# Side-chain edits in a minibinder against a Phytophthora GAF domain-containing protein

The target was a GAF domain-containing protein from Phytophthora.

Target sequence: MPKTAANGSVPDAPIPLNEKDRLAAIARSRIMGLEDASELDMLCNLAASQLDCTISIVTAVTAGQMTVLGSNKEDLRRVTLPREHSFCQHTVMTSTPLLVPHPEADVRFQNINGRTAFDVRCYCGFPIVDEDNTVIGSLLFGNEEVG

Starting binder: DDDDDEEDDDLIKLLQLFARTLRKQIKRAIKVYEDNGDDDLREFIKALRRAASAVSELVKGIEERRAARRR

The predicted pose of the binder on its target:
Amino acid sequence: MPKTAANGSVPDAPIPLNEKDRLAAIARSRIMGLEDASELDMLCNLAASQLDCTISIVTAVTAGQMTVLGSNKEDLRRVTLPREHSFCQHTVMTSTPLLVPHPEADVRFQNINGRTAFDVRCYCGFPIVDEDNTVIGSLLFGNEEVG
Amino acid sequence: DDDDDEEDDDLIKLLQLFARTLRKQIKRAIKVYEDNGDDDLREFIKALRRAASAVSELVKGIEERRAARRR
């Protein structure tokens, strides 16, 4: 019997009001089938360089999971986390950027595996939206040092 | 191969959505920058523009490999 969030002290992920539409848009876009595409890794390399960040990832958040579709970090490519352990659980809640300068001090992020697994000291999440302004993915930047 | 062409089409569509999203965020960021003059935001806008340009170059590369397969 698997352990639950009540035993691990990680709260359930928030669910946006348009979750059904969001999941349908992800399915229509077929982005989950693009996990082997090196172009997303190349995008992350260029974006991290342009923003002077150590970590960049492109992700999709499905009903229960966050999947890395591309990254400048080889170890992060094709990684899957439970949705409630990802930074992206909050990026899908709005179509606006999410800035978290100190995730270790933010109650939304301080105890999640995504923060500790990526060793992120600051976080900027950009929702990727379709033609209907529905979030289908995220472009995330993180830095191992403050600033 | 027809499977490679379908995957390239899906990838182009996704990259074009990323570019569209980046351009929308650039527009929003410019509006905020006009309001507060934050130099860090100005540098962020420049970085987003360069990322959007990089997406265009990736699409070109995919289109070129499709053309090469048809020769």

All structures and binding outcomes were computed predictions, not measurements.

## 1. Position 13

Arginine in place of the binder's Lys13, on helix 1, moved predicted binding upward, and this variant became the current lead. Lysine had no stable partner, whereas arginine grazed the target's Ser29. So marginal a contact did not explain the gain.

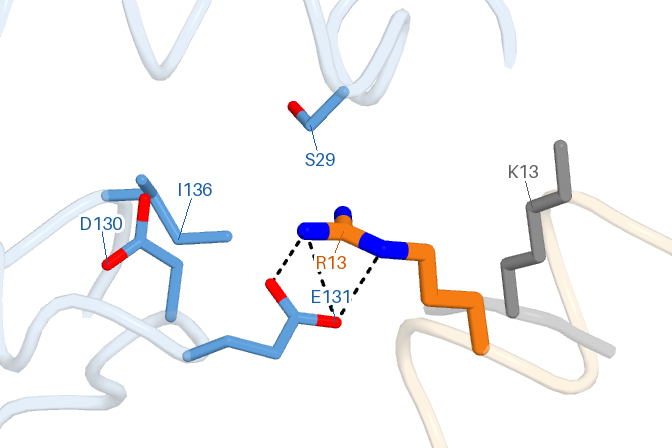
Arginine (orange) in place of Lys13 (gray), with target Ser29, Asp130 and Glu131 (blue). In every panel, a dashed line is a polar contact in that particular model; a bond that most other predictions lack is treated as absent in the text.

## 2. Position 47

Isoleucine in place of the binder's Ala47, on helix 2, was a predicted setback and was dropped. Alanine had rested against the target's Leu51, but the variant could not be placed reliably. A branched side chain may have been too bulky there.

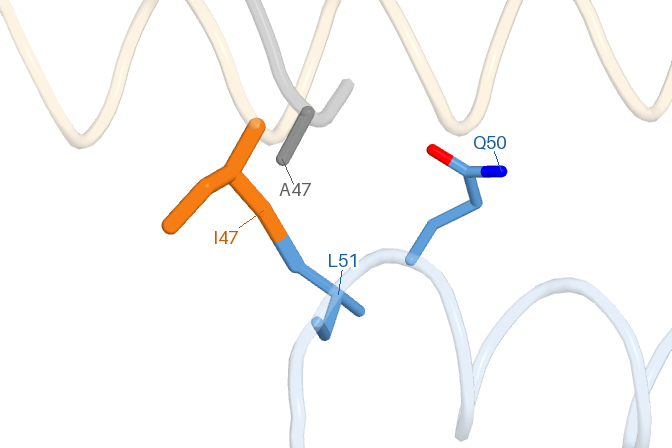
Isoleucine in place of binder Ala47, with target Gln50 and Leu51.

## 3. Position 28

The variant with tyrosine in place of Arg28, on helix 1, was predicted to bind about as well as the current lead and was not kept. Arginine had only brushed the target's Pro97, and tyrosine found no lasting contact, suggesting a peripheral position. Elsewhere, the binder's Arg13 approached the target's similarly charged Arg30.

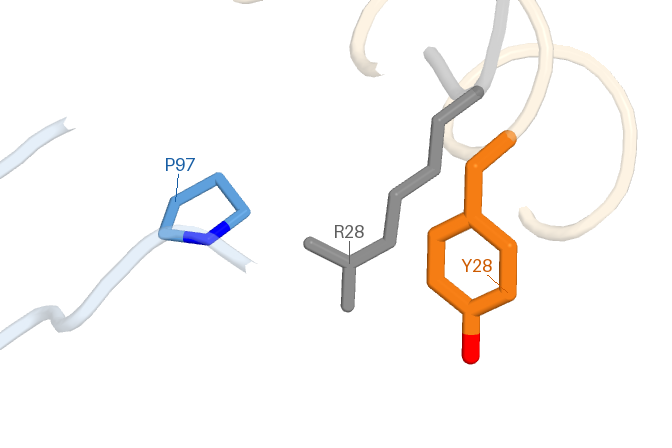
Tyrosine in place of Arg28, with target Pro97.

## 4. Positions 10 and 62

Glutamine in place of Asp10, with asparagine in place of Ile62, sharply reduced predicted binding, and both were discarded. On helix 1, Asp10 had touched the target's Leu34 and formed a salt bridge with its Arg30. On helix 2, Ile62 had lain against target Glu39. No dependable complex emerged, and losing either the charge or the nonpolar surface could have been responsible.

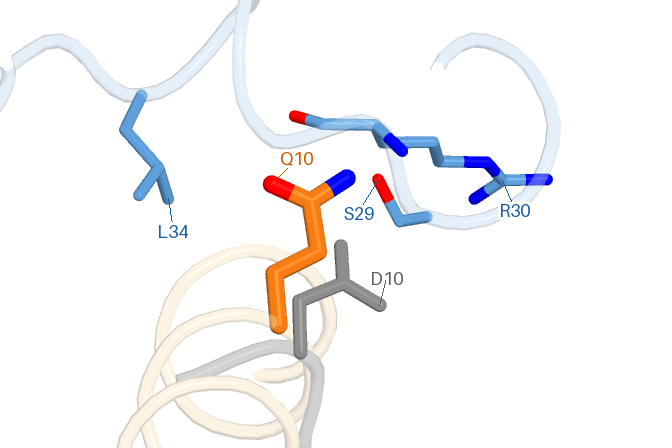
Glutamine in place of Asp10, with target Ser29, Arg30 and Leu34.

## 5. Positions 10 and 55

With tyrosine in place of Asp10 and leucine in place of Val55, the complex showed severely impaired predicted binding, so the current lead stood. Tyrosine could not supply the charge that paired with target Arg30, while Val55, on helix 2, had only skimmed target Leu43. The new arrangement was uncertain, and neither edit was isolated.

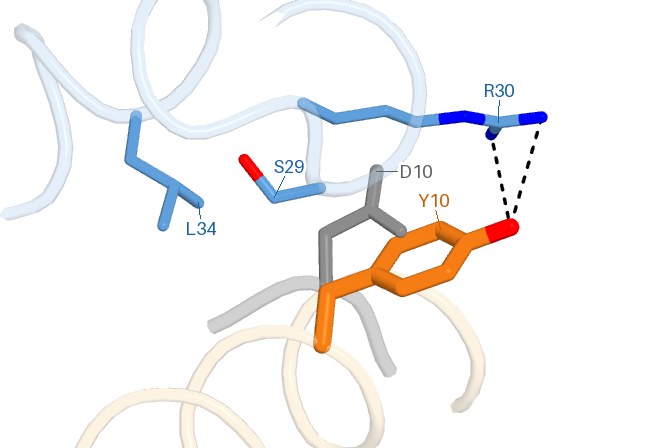
Tyrosine in place of Asp10, with target Ser29, Arg30 and Leu34.

## 6. Positions 14 and 28

Phenylalanine in place of Leu14, with lysine in place of Arg28, proved inconsequential for predicted binding and was not adopted. On helix 1, the ring kept leucine's contacts with target Ile31, Leu34 and Leu40 and also reached Val58, Ile128 and Ile136. Lysine grazed target Thr96. This hydrophobic patch apparently tolerated a larger residue, although the extra contacts brought the pair no net benefit.

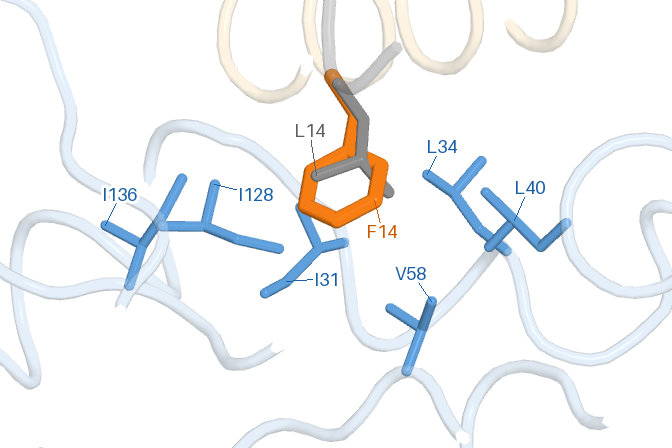
Phenylalanine in place of Leu14, with target Ile31, Leu34, Leu40, Val58, Ile128 and Ile136.

## 7. Position 24

Tyrosine in place of Lys24, on helix 1, moved predicted binding in neither direction, and lysine stayed. Faint contacts with the target's Val129 and Asn133 vanished without steady replacements, suggesting they had contributed little.

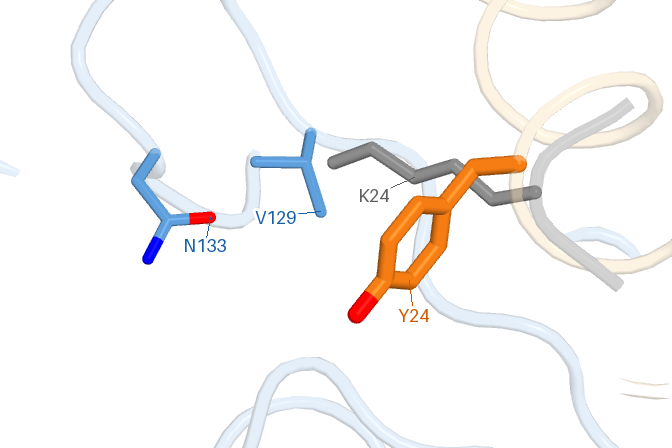
Tyrosine in place of Lys24, with target Val129 and Asn133.

## 8. Position 18

Glutamine in place of Phe18, on helix 1, was a major predicted setback and was rejected. The ring had nestled against the target's Leu43 and Ile128, whereas the variant had no well-defined binding mode. A polar amide probably suited these nonpolar side chains poorly, since they offer it no hydrogen bonds.

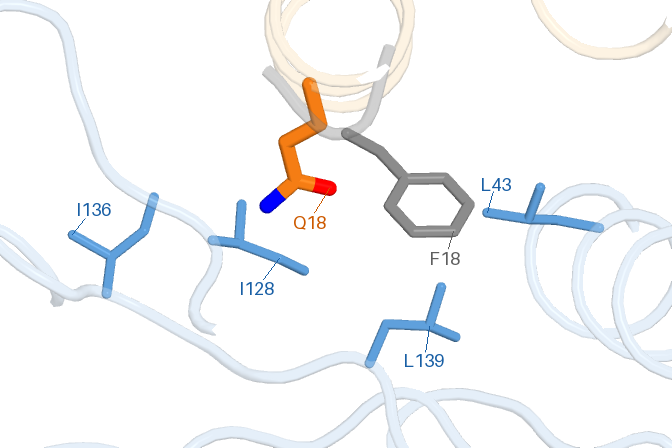
Glutamine in place of Phe18, superimposed on the earlier design's pose, with target Leu43 and Ile128.

## 9. Position 25

Set against the current lead, the variant with methionine in place of Gln25 was a weaker predicted binder and was dropped. On helix 1, glutamine had lain against target Pro97 and Phe126, but methionine's placement was uncertain. Despite those nonpolar neighbors, the site may have preferred a polar tip.

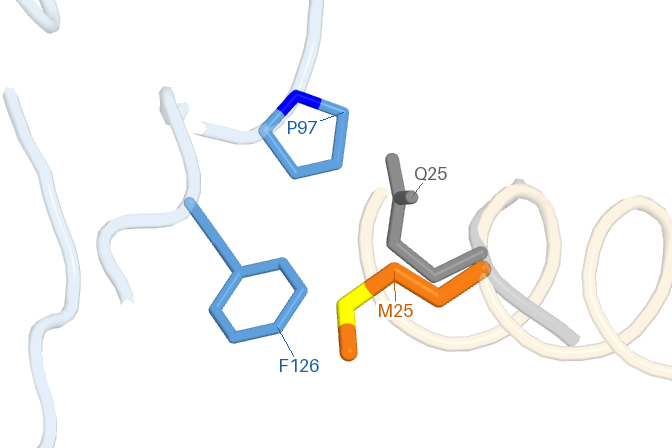
Methionine in place of Gln25, with target Pro97 and Phe126.

## 10. Positions 17 and 20

On the binder's first helix, arginine in place of Leu17 and tyrosine in place of Arg20 greatly reduced predicted binding, and neither was retained. Leucine had leaned on the target's Asp130, while Arg20 had hydrogen-bonded to that residue's backbone. Either interaction may have been disrupted, but no trustworthy structure showed which.

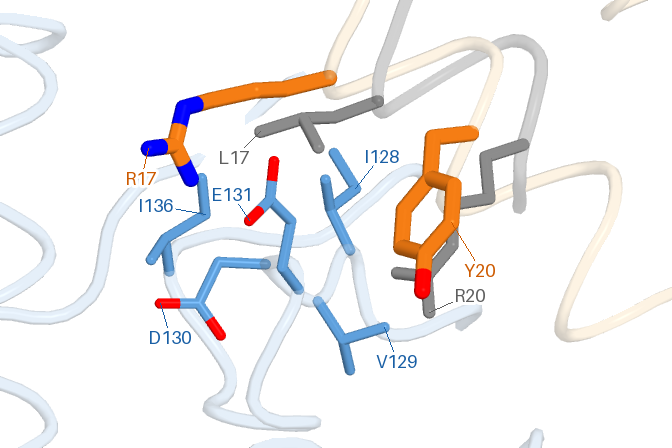
Arginine in place of Leu17 and tyrosine in place of Arg20, with target Val129, Asp130 and Glu131.

## 11. Positions 10 and 18

With glutamate in place of Asp10 and tryptophan in place of Phe18, predicted binding was badly impaired, leaving the current lead unchanged. The variant's geometry was unresolved. Glutamate kept the charge, but its length may have disturbed the bridge to target Arg30. Alternatively, tryptophan may have crowded target Leu43 and Ile128.

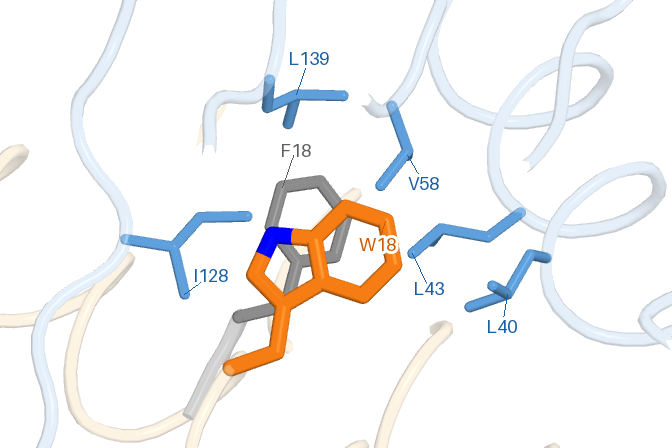
Tryptophan in place of Phe18, with target Leu43, Val58 and Ile128.

## 12. Positions 11 and 14

Glutamate in place of Leu11, with methionine in place of Leu14, was detrimental to predicted binding and was discarded. On helix 1, Leu11 had contacted target Ala37, Glu39 and Leu40, while Leu14 had covered the adjoining hydrophobic patch. Repulsion from Glu39 was a plausible cause, though the edits were not separated and the complex was poorly defined.

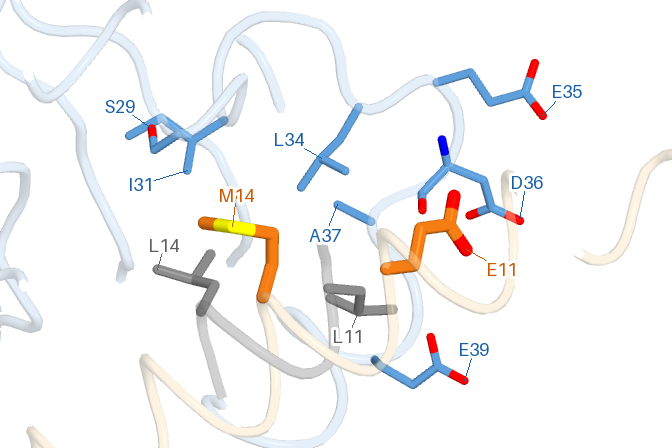
Glutamate in place of Leu11 and methionine in place of Leu14, with target Ile31, Leu34, Ala37 and Glu39.

## 13. Position 11

Isoleucine in place of Leu11 left predicted binding about level and was not carried forward. It still met the target's Ala37 and Glu39, while exchanging Leu40 for Leu34. The site seemed to accept either aliphatic shape.

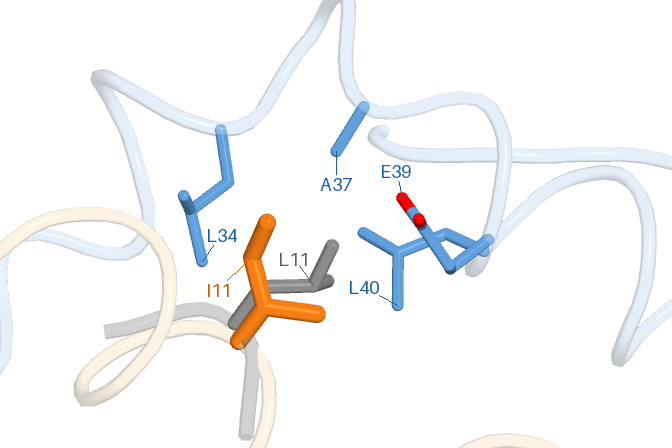
Isoleucine in place of Leu11, with target Leu34, Ala37, Glu39 and Leu40.

## 14. Positions 10 and 25

Asparagine in place of Asp10, with phenylalanine in place of Gln25, was a predicted setback and was set aside. The first edit removed the charge facing target Arg30, and the second the polar tip near target Pro97 and Phe126. Either could have mattered, and the new contacts could not be established.

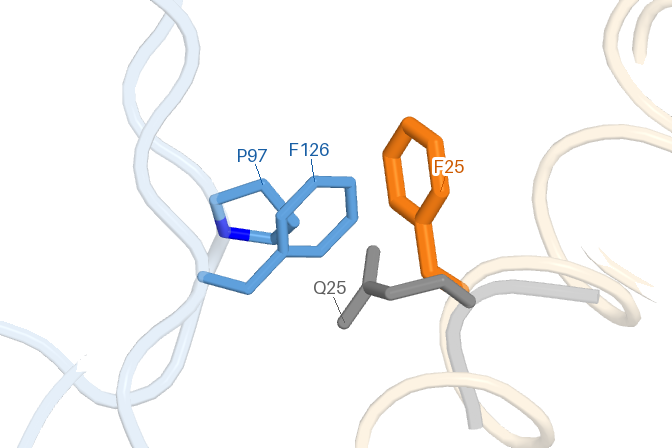
Phenylalanine in place of Gln25, with target Pro97 and Phe126.

## 15. Positions 18 and 25

The variant with isoleucine in place of Phe18 and glutamate in place of Gln25 was a far stronger predicted binder and became the current lead. Isoleucine retained target Leu43 and Ile128 and added Val58, while glutamate stayed against target Pro97 and Phe126. The binder's Leu15, Ala47 and Val55 also settled onto target Leu40, Gln50 and Leu43, respectively. A smaller hydrophobic residue may have let both helices sit closer, but neither edit could be credited alone.

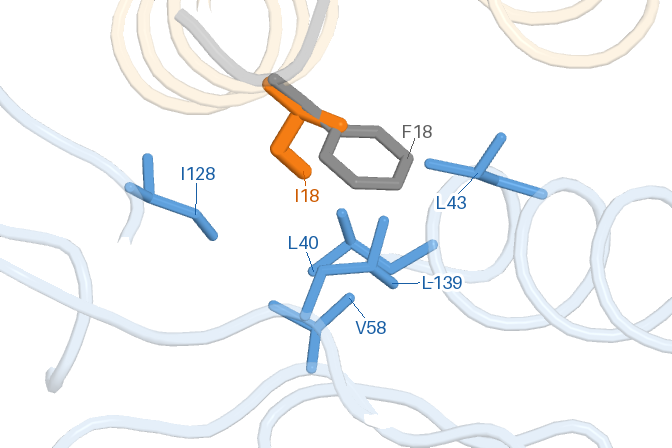
Isoleucine in place of Phe18, with target Leu43, Val58 and Ile128.

## 16. Positions 15 and 24

Phenylalanine in place of Leu15 and glutamine in place of Lys24, both on helix 1, reduced predicted binding and were dropped. The ring extended leucine's contact with target Leu40 to Glu39 and Leu43, but glutamine lost the hydrogen bond that lysine now made to the backbone of target Ser95. The binder's Ile18 also parted from target Val58. The lost bond or displacement by the ring may have outweighed the added packing.

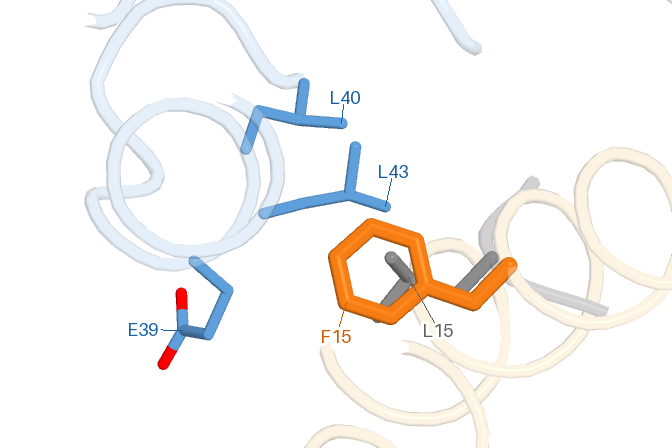
Phenylalanine in place of Leu15, with target Glu39, Leu40 and Leu43.

## 17. Positions 21 and 51

With leucine in place of Thr21 and isoleucine in place of Ala51, the complex showed improved predicted binding, and both edits were kept. On helix 1, threonine's hydrogen bond to the backbone of target Pro127 gave way to leucine's packing against target Phe126, Pro127 and Leu139. On helix 2, alanine had scarcely reached target Leu43 and Ala47, whereas isoleucine engaged target Ala47, Gln50 and Leu51. Together, the edits probably filled spare room along a largely nonpolar surface.

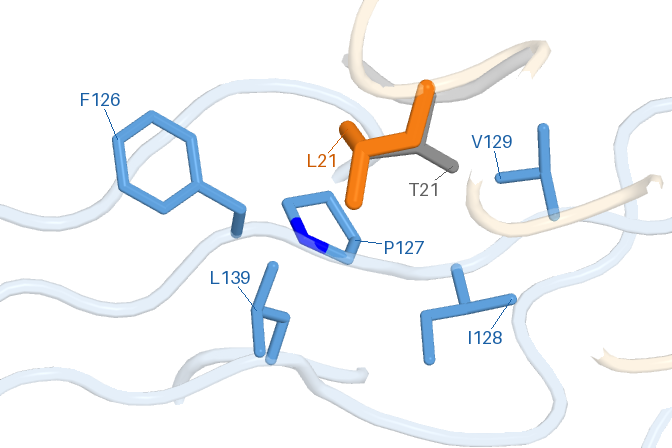
Leucine in place of Thr21, with target Phe126, Pro127 and Leu139.

## What the predictions favored

The best design carried Arg13, Ile18, Leu21, Glu25 and Ile51, and was predicted to bind far better than the starting binder. In its confidently modelled interface, Arg13 formed a salt bridge with target Glu131.

Final binder: DDDDDEEDDDLIRLLQLIARLLRKEIKRAIKVYEDNGDDDLREFIKALRRIASAVSELVKGIEERRAARRR

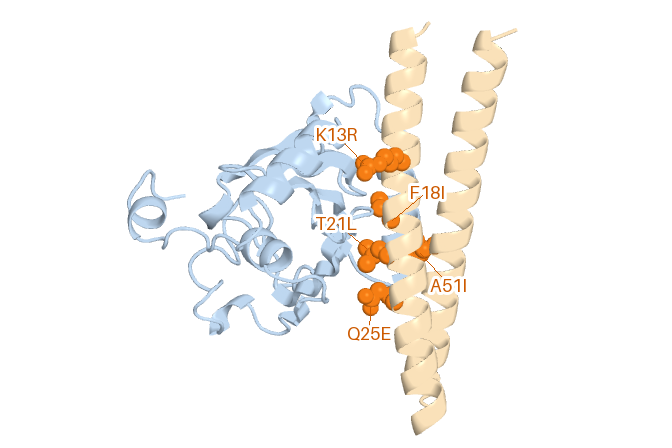
The final complex, with the target pale blue, the binder pale orange and the changed side chains as orange spheres.

The predictions favored a hydrophobic face built from binder positions 11, 14, 15, 18 and 21 on helix 1 and 44, 51, 55 and 58 on helix 2. Medium-sized aliphatic residues at 18, 21 and 51 featured in the gains, always through paired edits, while 14 tolerated a ring. Around this face, the best design kept a polar tip at 25, a small alanine at 47, and salt bridges from Asp10, Arg13 and Arg65 to target Arg30, Glu131 and Glu39, respectively.

Single edits argued against glutamine at 18, methionine at 25 and isoleucine at 47. Paired edits argued, less directly, against replacing Asp10, introducing charge at 11 or 17, or enlarging the side chains at 15 and 18.